Designing a nanobody against pyridoxamine 5'-phosphate oxidase

The surface this nanobody covers on pyridoxamine 5'-phosphate oxidase, an enzyme from Gammaproteobacteria, combines a short strand and its neighboring loops with a helix bearing nonpolar and positively charged side chains. Every structure here is a model, and calculation alone decides whether an edit strengthens, weakens or maintains binding.

Target sequence: MTASTKLKVSEKSQLDAEAITAYLHEALVPLRLAVVGSDGCPLVASHWFEFRHQKIYCVLHEDALVAKRLQATGCCGFEVAHESMPYRGVRGQADVALLDGDAVAQLRQLFARYGIREQSKLAQWLLGRGDEERLVCLTPRWITGWDYSQRMSDAR

Starting nanobody: QVQLQESGGGLVEAGGSLRLSCLGSGLISRFAVVGWFRQAPGKEREFVASIDISGGVTNYADSVKGRFTISRDNAKNTVYLQMSSLKPEDTAVYYCAGLSWSGREVWGQGTQVTVSS

Here is the predicted structure of the unmutated complex.
Amino acid sequence: MTASTKLKVSEKSQLDAEAITAYLHEALVPLRLAVVGSDGCPLVASHWFEFRHQKIYCVLHEDALVAKRLQATGCCGFEVAHESMPYRGVRGQADVALLDGDAVAQLRQLFARYGIREQSKLAQWLLGRGDEERLVCLTPRWITGWDYSQRMSDAR
Amino acid sequence: QVQLQESGGGLVEAGGSLRLSCLGSGLISRFAVVGWFRQAPGKEREFVASIDISGGVTNYADSVKGRFTISRDNAKNTVYLQMSSLKPEDTAVYYCAGLSWSGREVWGQGTQVTVSS
């Protein structure tokens, strides 16, 4: 058990720690994980996420290439960003741990967060493969945020 | 609105093969997982196979392992179910379903597969 750490907000960040925290609690777009592939080229994959206690939690299938690369490298890049105007988002780098925690419990929390009905056929199937899922924790090394709402409004 | 459309069903003799297709506008970019379910007359809809769109991980019901293969073609926004060594008990309406990143579950209309003995 490590002590909670403060977010390491980049000095060039447009958003401060409170704004980044608010964004990550509210955003319902998927997180993009970037990892270094075994050939040195990056891989990018999308995942549901939850931000709590200054850390980002995801559930990944243990056989996914991204999960294997995270286990091998212990780090990743990440981005959570809106897909349409006005553009807002956060990005950074993180240390990654694959935890022994209850991945099924986290998956249920993700379903609730993203409005996925747990009793649906696909949701029940995903819950049923829980022995093959890993709880993944990202601890940001640094994080930066942007919000172009004012600039895009002014550009009209 | 994203919709899913199945095709490729039909009548086939036991031991034969069929390939089902699931087409959806934005399927590769909008869904976290796409799967196939089937419903035989008088029975509940059951899981057949799934593919995690982002990671490509595939899963199968025990009853179809080794006989069915799920795959995708990103350029065509299509997920396939290759069915081989078909048995009469595989007779069912096959449905494609997707779970979007935004939490919506989308189902196709179904395609009939009939396996004669």

Residues are numbered sequentially along each chain, with no antibody numbering scheme. At the outset, the binder's CDR3 loop reaches the target's Pro30 and Ser46 to Trp48, CDR2 lies by His61, Ala64 and Arg129, and the framework rests on Lys121, Leu122 and Trp125.

Each design edits the binder and is compared with the working design, the best so far, which stays in place unless improved upon. The residues that a binder position touches are always the target's.

1. What happens with phenylalanine in place of Trp101? This CDR3 tryptophan lies against the target's Pro30, Ser46, His47 and Trp48, and its backbone hydrogen-bonds to Trp48. Result: predicted binding is about the same, so tryptophan stays. Phenylalanine keeps all these contacts, suggesting that a smaller aromatic ring is enough here.

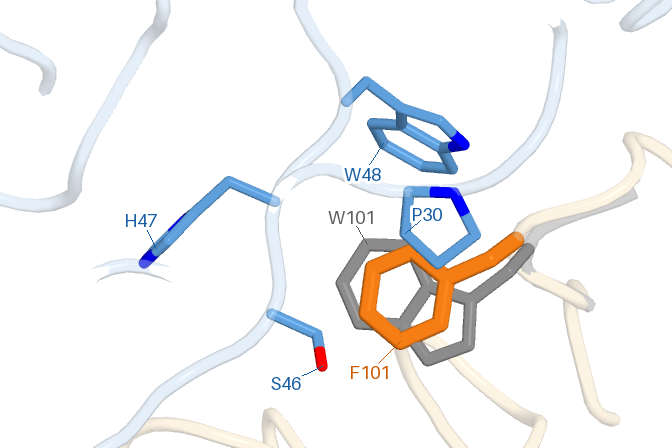
Phenylalanine in place of Trp101 beside the target's Pro30, Ser46, His47 and Trp48, with the old side chain gray, the new one orange and target residues blue. Only one of the repeated predictions is pictured each time, with dashes for its possible hydrogen bonds; the text counts only contacts that most of the models share.

2. How does the binder fare with serine in place of Val57, arginine in place of Asn59, valine in place of Gly98 and tyrosine in place of Leu99? In CDR2, Val57 touches His61 and Ala64, and Asn59 touches Trp125. In CDR3, Gly98 grazes Leu122, while Leu99 nestles among Trp48, Ile116 and Leu122. Result: this design is predicted to bind far more weakly. The binder shifts on the target, forming new salt bridges, including Arg59 to the target's Glu133, but losing the one from its Asp52 to Arg129. Tyr99 leaves Trp48 and Ile116, and Ser57 hardly reaches its neighbors. Lost nonpolar packing may outweigh the new charge pairs, though no single edit can be blamed.

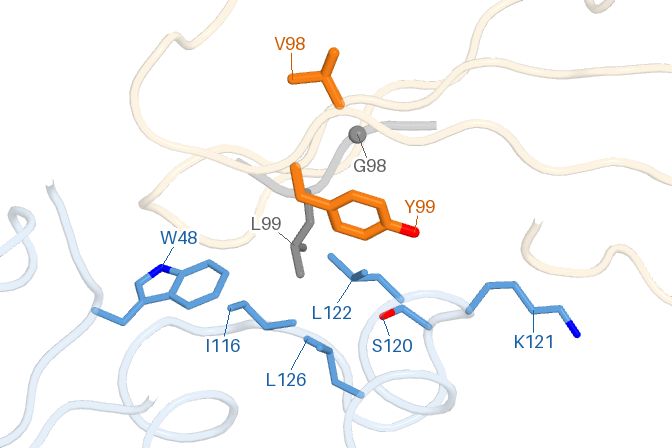
Tyrosine in place of Leu99 and valine in place of Gly98, with the target's Trp48, Ile116, Ser120 and Leu122.

3. What about isoleucine in place of Trp101, the ring that spans Pro30 and Ser46 to Trp48? Result: the model has it binding much more weakly. Isoleucine keeps the backbone hydrogen bond but no longer packs against His47 or Trp48. A short, branched side chain probably cannot cover the surface that a flat ring does.

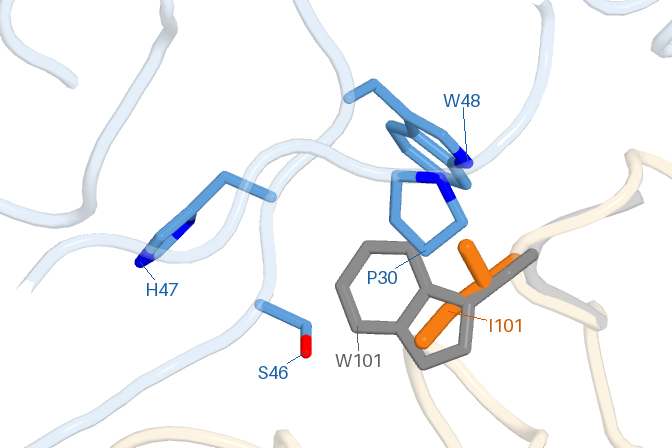
Isoleucine in place of Trp101, with the target's Pro30, Ser46, His47 and Trp48.

4. What follows from arginine in place of Gly103? This CDR3 glycine only brushes the target's Tyr114, Gly115 and Ile116. Result: the binder is expected to bind more weakly. Arg103 makes a backbone hydrogen bond with Tyr114, and the binder's Glu105 gains contacts with Ser120 and Lys121, so the contacts do not explain the loss. Perhaps the loop needs glycine's flexibility.

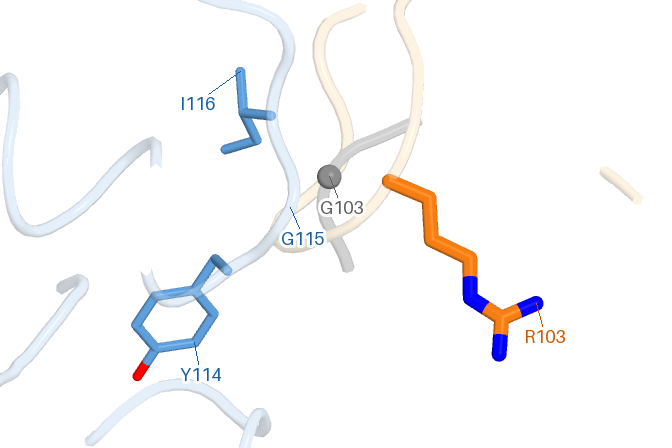
Arginine in place of Gly103, with the target's Tyr114, Gly115 and Ile116.

5. What does lysine in place of Ala32 do? This CDR1 alanine sits against the target's Trp48. Result: the design is predicted to bind more tightly and becomes the working design. Lysine keeps Trp48 and reaches Leu126, while the binder's Glu105 settles against Leu122. The added packing may outweigh the lysine's closeness to the like-charged Arg129 and the loss of a hydrogen bond from the binder's Ser54 to the Ser46 backbone.

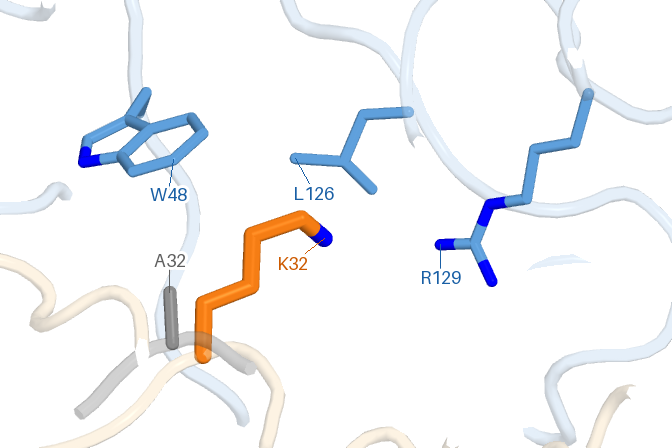
Lysine in place of Ala32, with the target's Trp48, Leu126 and Arg129.

6. What comes of glutamate in place of Gly55, leucine in place of Val57, serine in place of Asn59 and phenylalanine in place of Trp101? Gly55, in CDR2, has no lasting contact, and Val57 touches His61 and Ala64. Asn59 meets Trp125 and now hydrogen-bonds to Arg129, while Trp101 covers Pro30 and Ser46 to Trp48. Result: tighter binding is predicted, and all these edits enter the working design. Glu55 lies against Ala45, His47 and Val66 and hydrogen-bonds to His47. Leu57 meets His61 and Asp63, Ser59 keeps only Trp125, and Phe101 retains the tryptophan's contacts. The binder's Lys32 leaves Leu126. The new foothold at position 55 is a plausible source of the gain, but the edits share the credit.

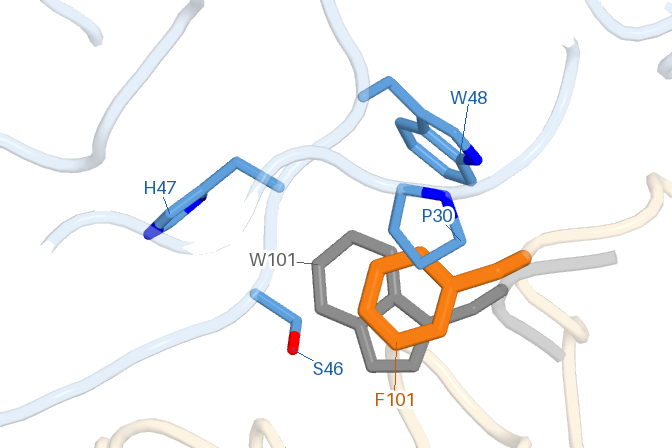
Phenylalanine in place of Trp101, with the target's Pro30, Ser46, His47 and Trp48.

7. What is the effect of tyrosine in place of Ser54? In the working design, this CDR2 serine touches Ala45 and hydrogen-bonds to the Ser46 backbone. Result: it is predicted to bind far more weakly. Tyrosine bonds to the target's Val44 backbone instead, and the binder's Glu55 loses its hold on His47. The large ring probably disturbs the close fit of CDR2 along the strand.

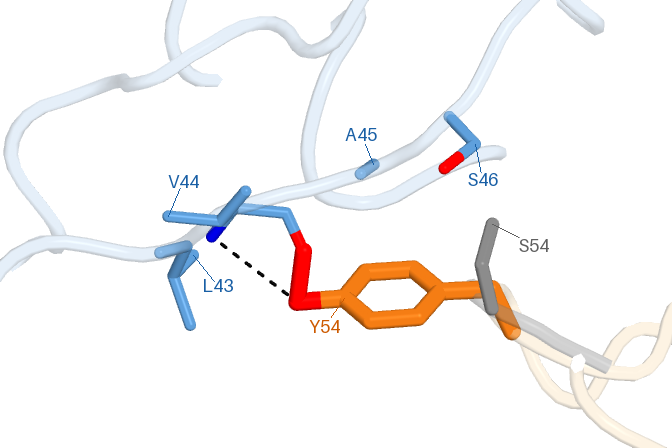
Tyrosine in place of Ser54, with the target's Val44, Ala45 and Ser46.

8. How does methionine in place of Phe101 compare with the ring resting on Pro30 and Ser46 to Trp48? Result: computed binding is weaker. Methionine touches the same residues, but the binder's Ser54 lets go of Ala45 and its Glu55 lets go of His47. A flexible chain may support this part of the interface less well than a rigid ring.

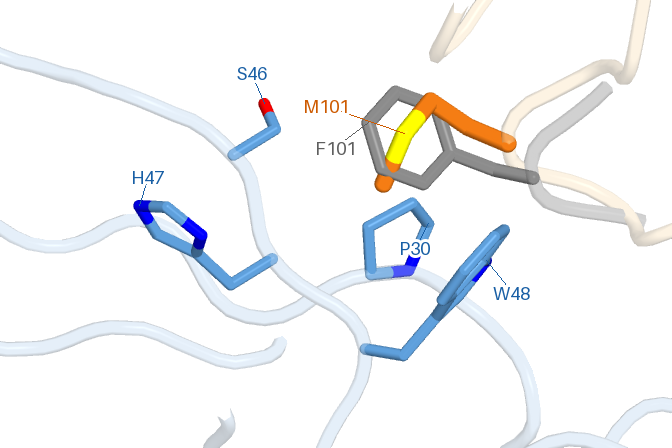
Methionine in place of Phe101, with the target's Pro30, Ser46, His47 and Trp48.

9. What happens with alanine in place of Gly98, which only skims the target's Leu122? Result: predicted binding is essentially unchanged, and glycine is kept. Alanine makes equally little contact, so its methyl group seems to fit without adding anything.

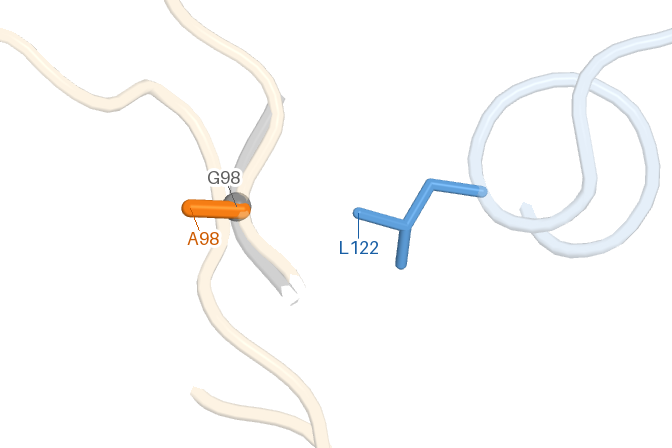
Alanine in place of Gly98, with the target's Leu122.

10. What about phenylalanine in place of Ser50, alanine in place of Leu57, leucine in place of Ser59 and leucine in place of Gly98? In CDR2, both serines touch Trp125 and Leu57 meets His61 and Asp63; Gly98 grazes Leu122. Result: the combination is expected to bind much more weakly. Phe50 touches Leu122 and Trp125, Leu59 stays on Trp125, and Leu98 gains nothing. Ala57 loses Asp63, while the binder's Leu99 loses Trp48 and Ile116 and its Glu55 loses Val66. Added bulk may lift the binder off its nonpolar contacts, though the edits cannot be separated.

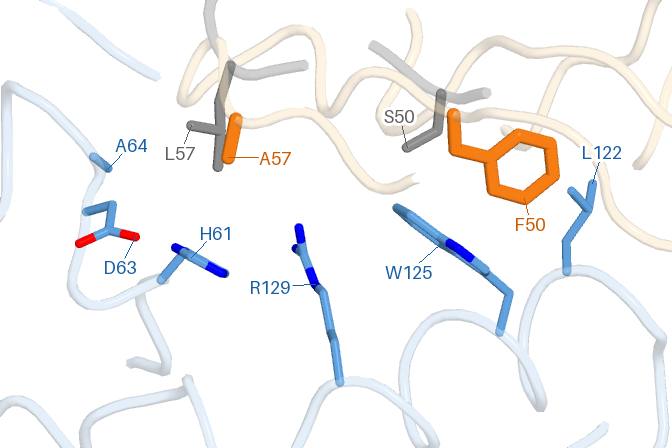
Alanine in place of Leu57 and phenylalanine in place of Ser50, with the target's His61, Asp63, Leu122 and Trp125.

11. What does alanine in place of Leu57 do alone, given that the leucine meets His61 and Asp63? Result: the design is predicted to bind more weakly. Alanine makes no lasting contact, so this position seems to need enough length to reach the target's loop.

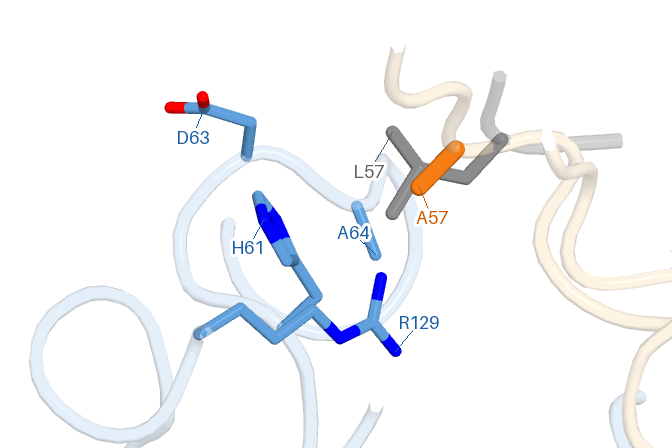
Alanine in place of Leu57, with the target's His61, Asp63 and Ala64.

12. How does the binder respond to tyrosine in place of Glu55, threonine in place of Gly98, glutamate in place of Ser100 and histidine in place of Glu105? Glu55 touches Ala45 and Val66 and bonds to His47. In CDR3, Gly98 and Ser100 just brush Leu122 and Trp48 respectively, while Glu105 packs against and hydrogen-bonds to Ser120 and the Leu122 backbone region. Result: far weaker binding is predicted. Tyr55 keeps the glutamate's contacts and adds Ala64, Thr98 and Glu100 remain marginal, and His105 retains only the bond to Ser120. The loosened hold near Leu122 may contribute, but the cause is not isolated.

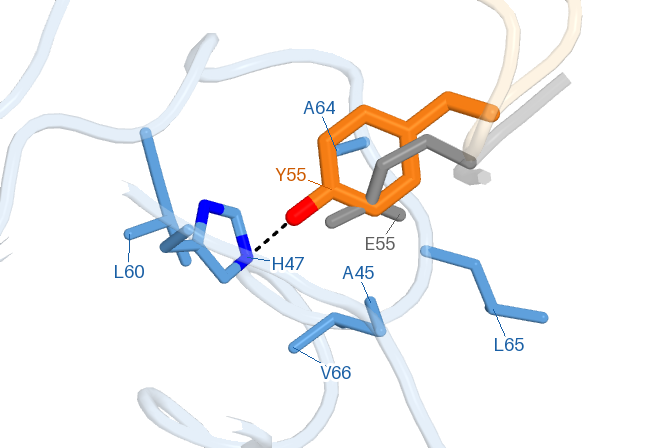
Tyrosine in place of Glu55, with the target's Ala45, His47, Ala64 and Val66.

13. What follows from threonine in place of Ser59, which rests on the target's Trp125? Result: the binder is expected to bind about as tightly as before, and serine stays. Threonine touches the same ring, and its extra methyl group finds no new partner.

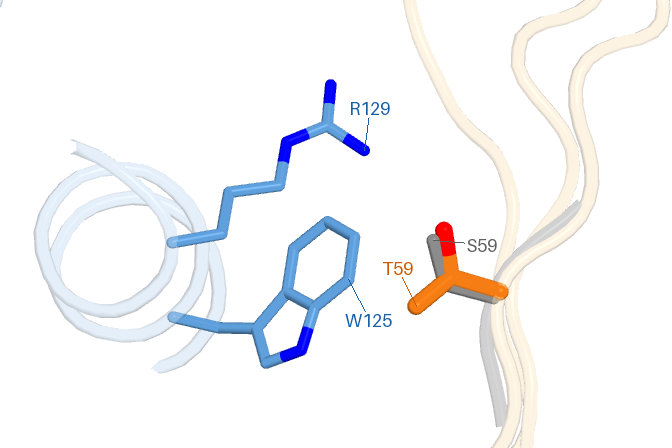
Threonine in place of Ser59, with the target's Trp125 and Arg129.

14. And glycine in place of Ser59, removing the side chain that meets Trp125? Result: predicted binding again holds steady, and the working design is unchanged. Glycine scarcely reaches Trp125, which suggests that this particular contact contributes little.

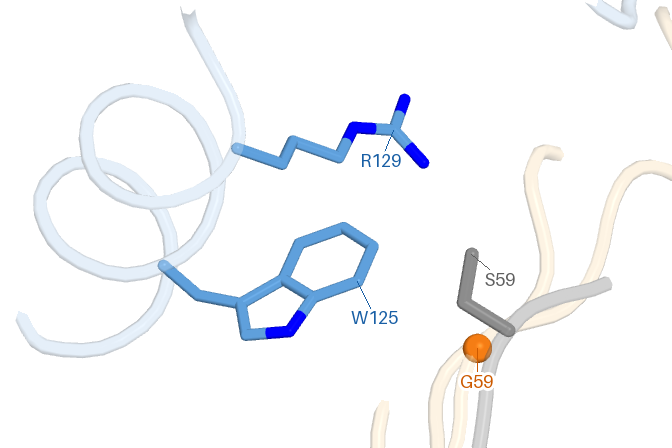
Glycine in place of Ser59, with the target's Trp125 and Arg129.

15. What is the effect of leucine in place of Glu105? The glutamate lies against Ser120 and Leu122, hydrogen-bonding to the serine and to the leucine's backbone. Result: this design is predicted to bind more weakly. Leu105 touches Leu122 but loses the hydrogen bonds. Backbone NH groups at the start of a helix welcome a carboxylate, a role that a nonpolar side chain probably cannot replace.

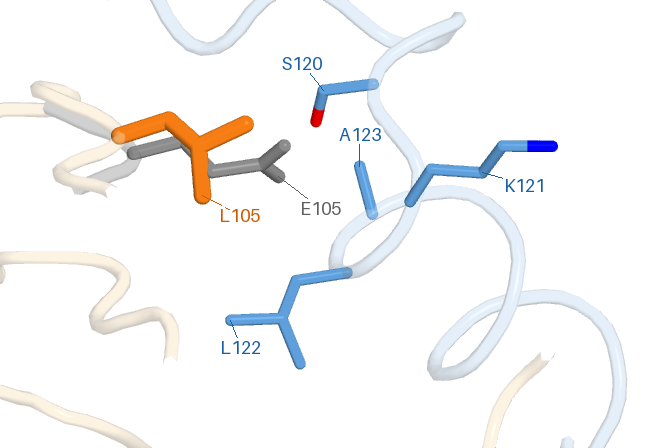
Leucine in place of Glu105, with the target's Ser120, Lys121 and Leu122.

16. What happens with leucine in place of Phe101, which covers Pro30 and Ser46 to Trp48? Result: the model again has it binding more weakly. Leucine keeps the backbone hydrogen bond but stops packing against Trp48, and the binder's Glu105 loses Leu122. Taken with isoleucine and methionine, this suggests that the site prefers an aromatic ring to nonpolar bulk alone.

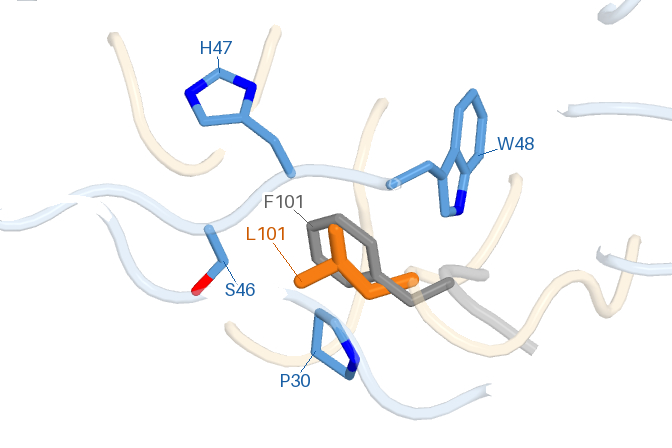
Leucine in place of Phe101, with the target's Pro30, Ser46, His47 and Trp48.

17. What does arginine in place of Ser102 do? This CDR3 serine makes only glancing contact with the target's Tyr114. Result: it is predicted to bind more tightly and joins the working design. Arginine reaches the target's Leu28, and the binder's Glu105 gains packing and a backbone hydrogen bond with Lys121. No salt bridge appears, so the arginine's length may matter more than its charge.

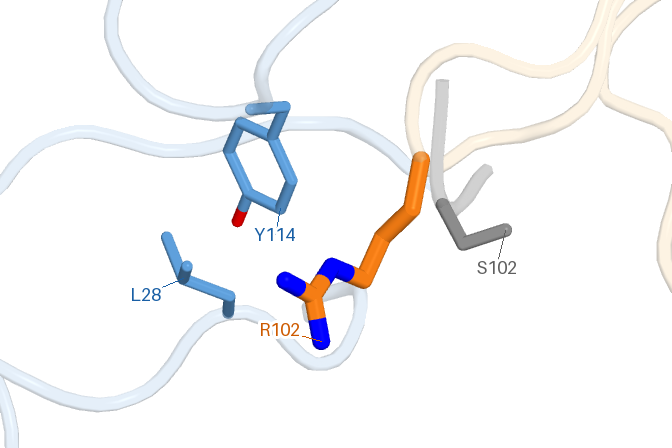
Arginine in place of Ser102, with the target's Leu28 and Tyr114.

18. What comes of aspartate in place of Glu55, valine in place of Leu57, asparagine in place of Ser59 and serine in place of Arg102? Glu55 meets Ala45, His47 and Val66, and Leu57 now touches His61, Asp63 and Ala64. Ser59 rests on Trp125, and Arg102 on Leu28. Result: the design is expected to bind far more weakly. Asp55 reaches only Ala64 and Val57 only His61, while Asn59 stays on Trp125. Ser102 gives up Leu28, and the binder's Ser54 loses Ala45 and Ser46. Undoing the previous gain probably explains part of the drop, and the shorter side chains at 55 and 57 may add to it.

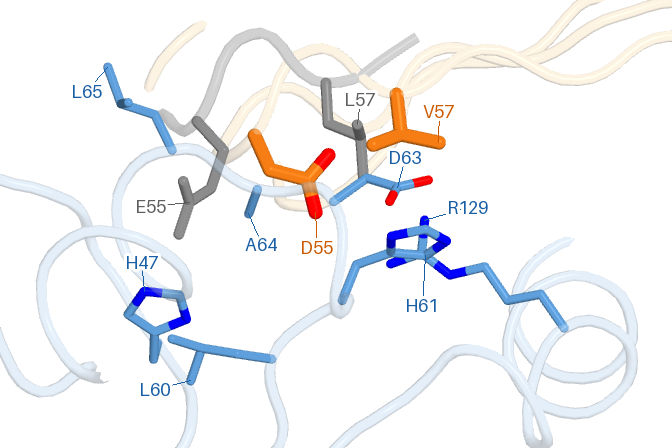
Aspartate in place of Glu55 and valine in place of Leu57, with the target's His47, His61, Asp63 and Ala64.

The best overall is design 17, which differs from the start by Lys32, Glu55, Leu57, Ser59, Phe101 and Arg102. It is predicted to bind far more tightly than the starting nanobody, and its interface is modelled with confidence.

Final nanobody: QVQLQESGGGLVEAGGSLRLSCLGSGLISRFKVVGWFRQAPGKEREFVASIDISEGLTSYADSVKGRFTISRDNAKNTVYLQMSSLKPEDTAVYYCAGLSFRGREVWGQGTQVTVSS

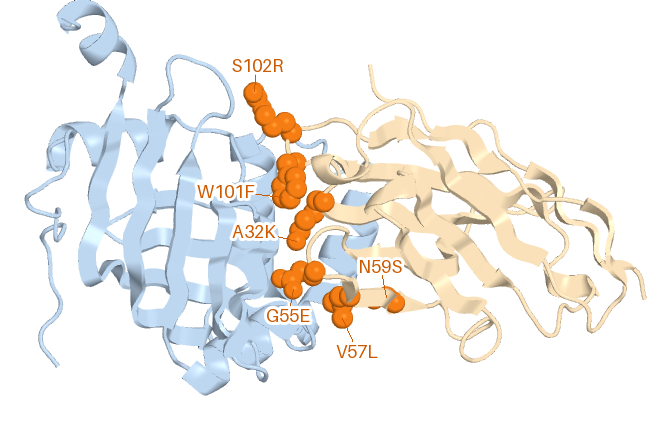
The whole final complex, with the target pale blue, the binder pale orange and the side chains that differ from the start as orange spheres.

What does this target want from a binder? The predictions favor an aromatic ring at binder position 101, spread over the target's Pro30 and Ser46 to Trp48, and a glutamate at 105 that hydrogen-bonds to Ser120 and the helix backbone after it. In CDR2 they favor a small serine at 54 against the strand and leucine at 57 beside His61. Glutamate at 55 reaches His47, though it is never tested alone. Long side chains do well in the models at 32, where lysine finally meets His47 and Trp48, and at 102, where arginine meets Leu28.

Beneath these, the binder's Val33, Phe37, Phe47, Ala97, Leu99 and Trp107 provide nonpolar packing across the target's Ile116, Lys121, Leu122 and Trp125, although their individual worth is untested. Position 59 tolerates serine, threonine or glycine, and 98 tolerates glycine or alanine. The predictions argue against aliphatic side chains at 101, tyrosine at 54, alanine at 57, arginine at 103 and leucine at 105, and they give no support to adding several bulky residues at once against the helix.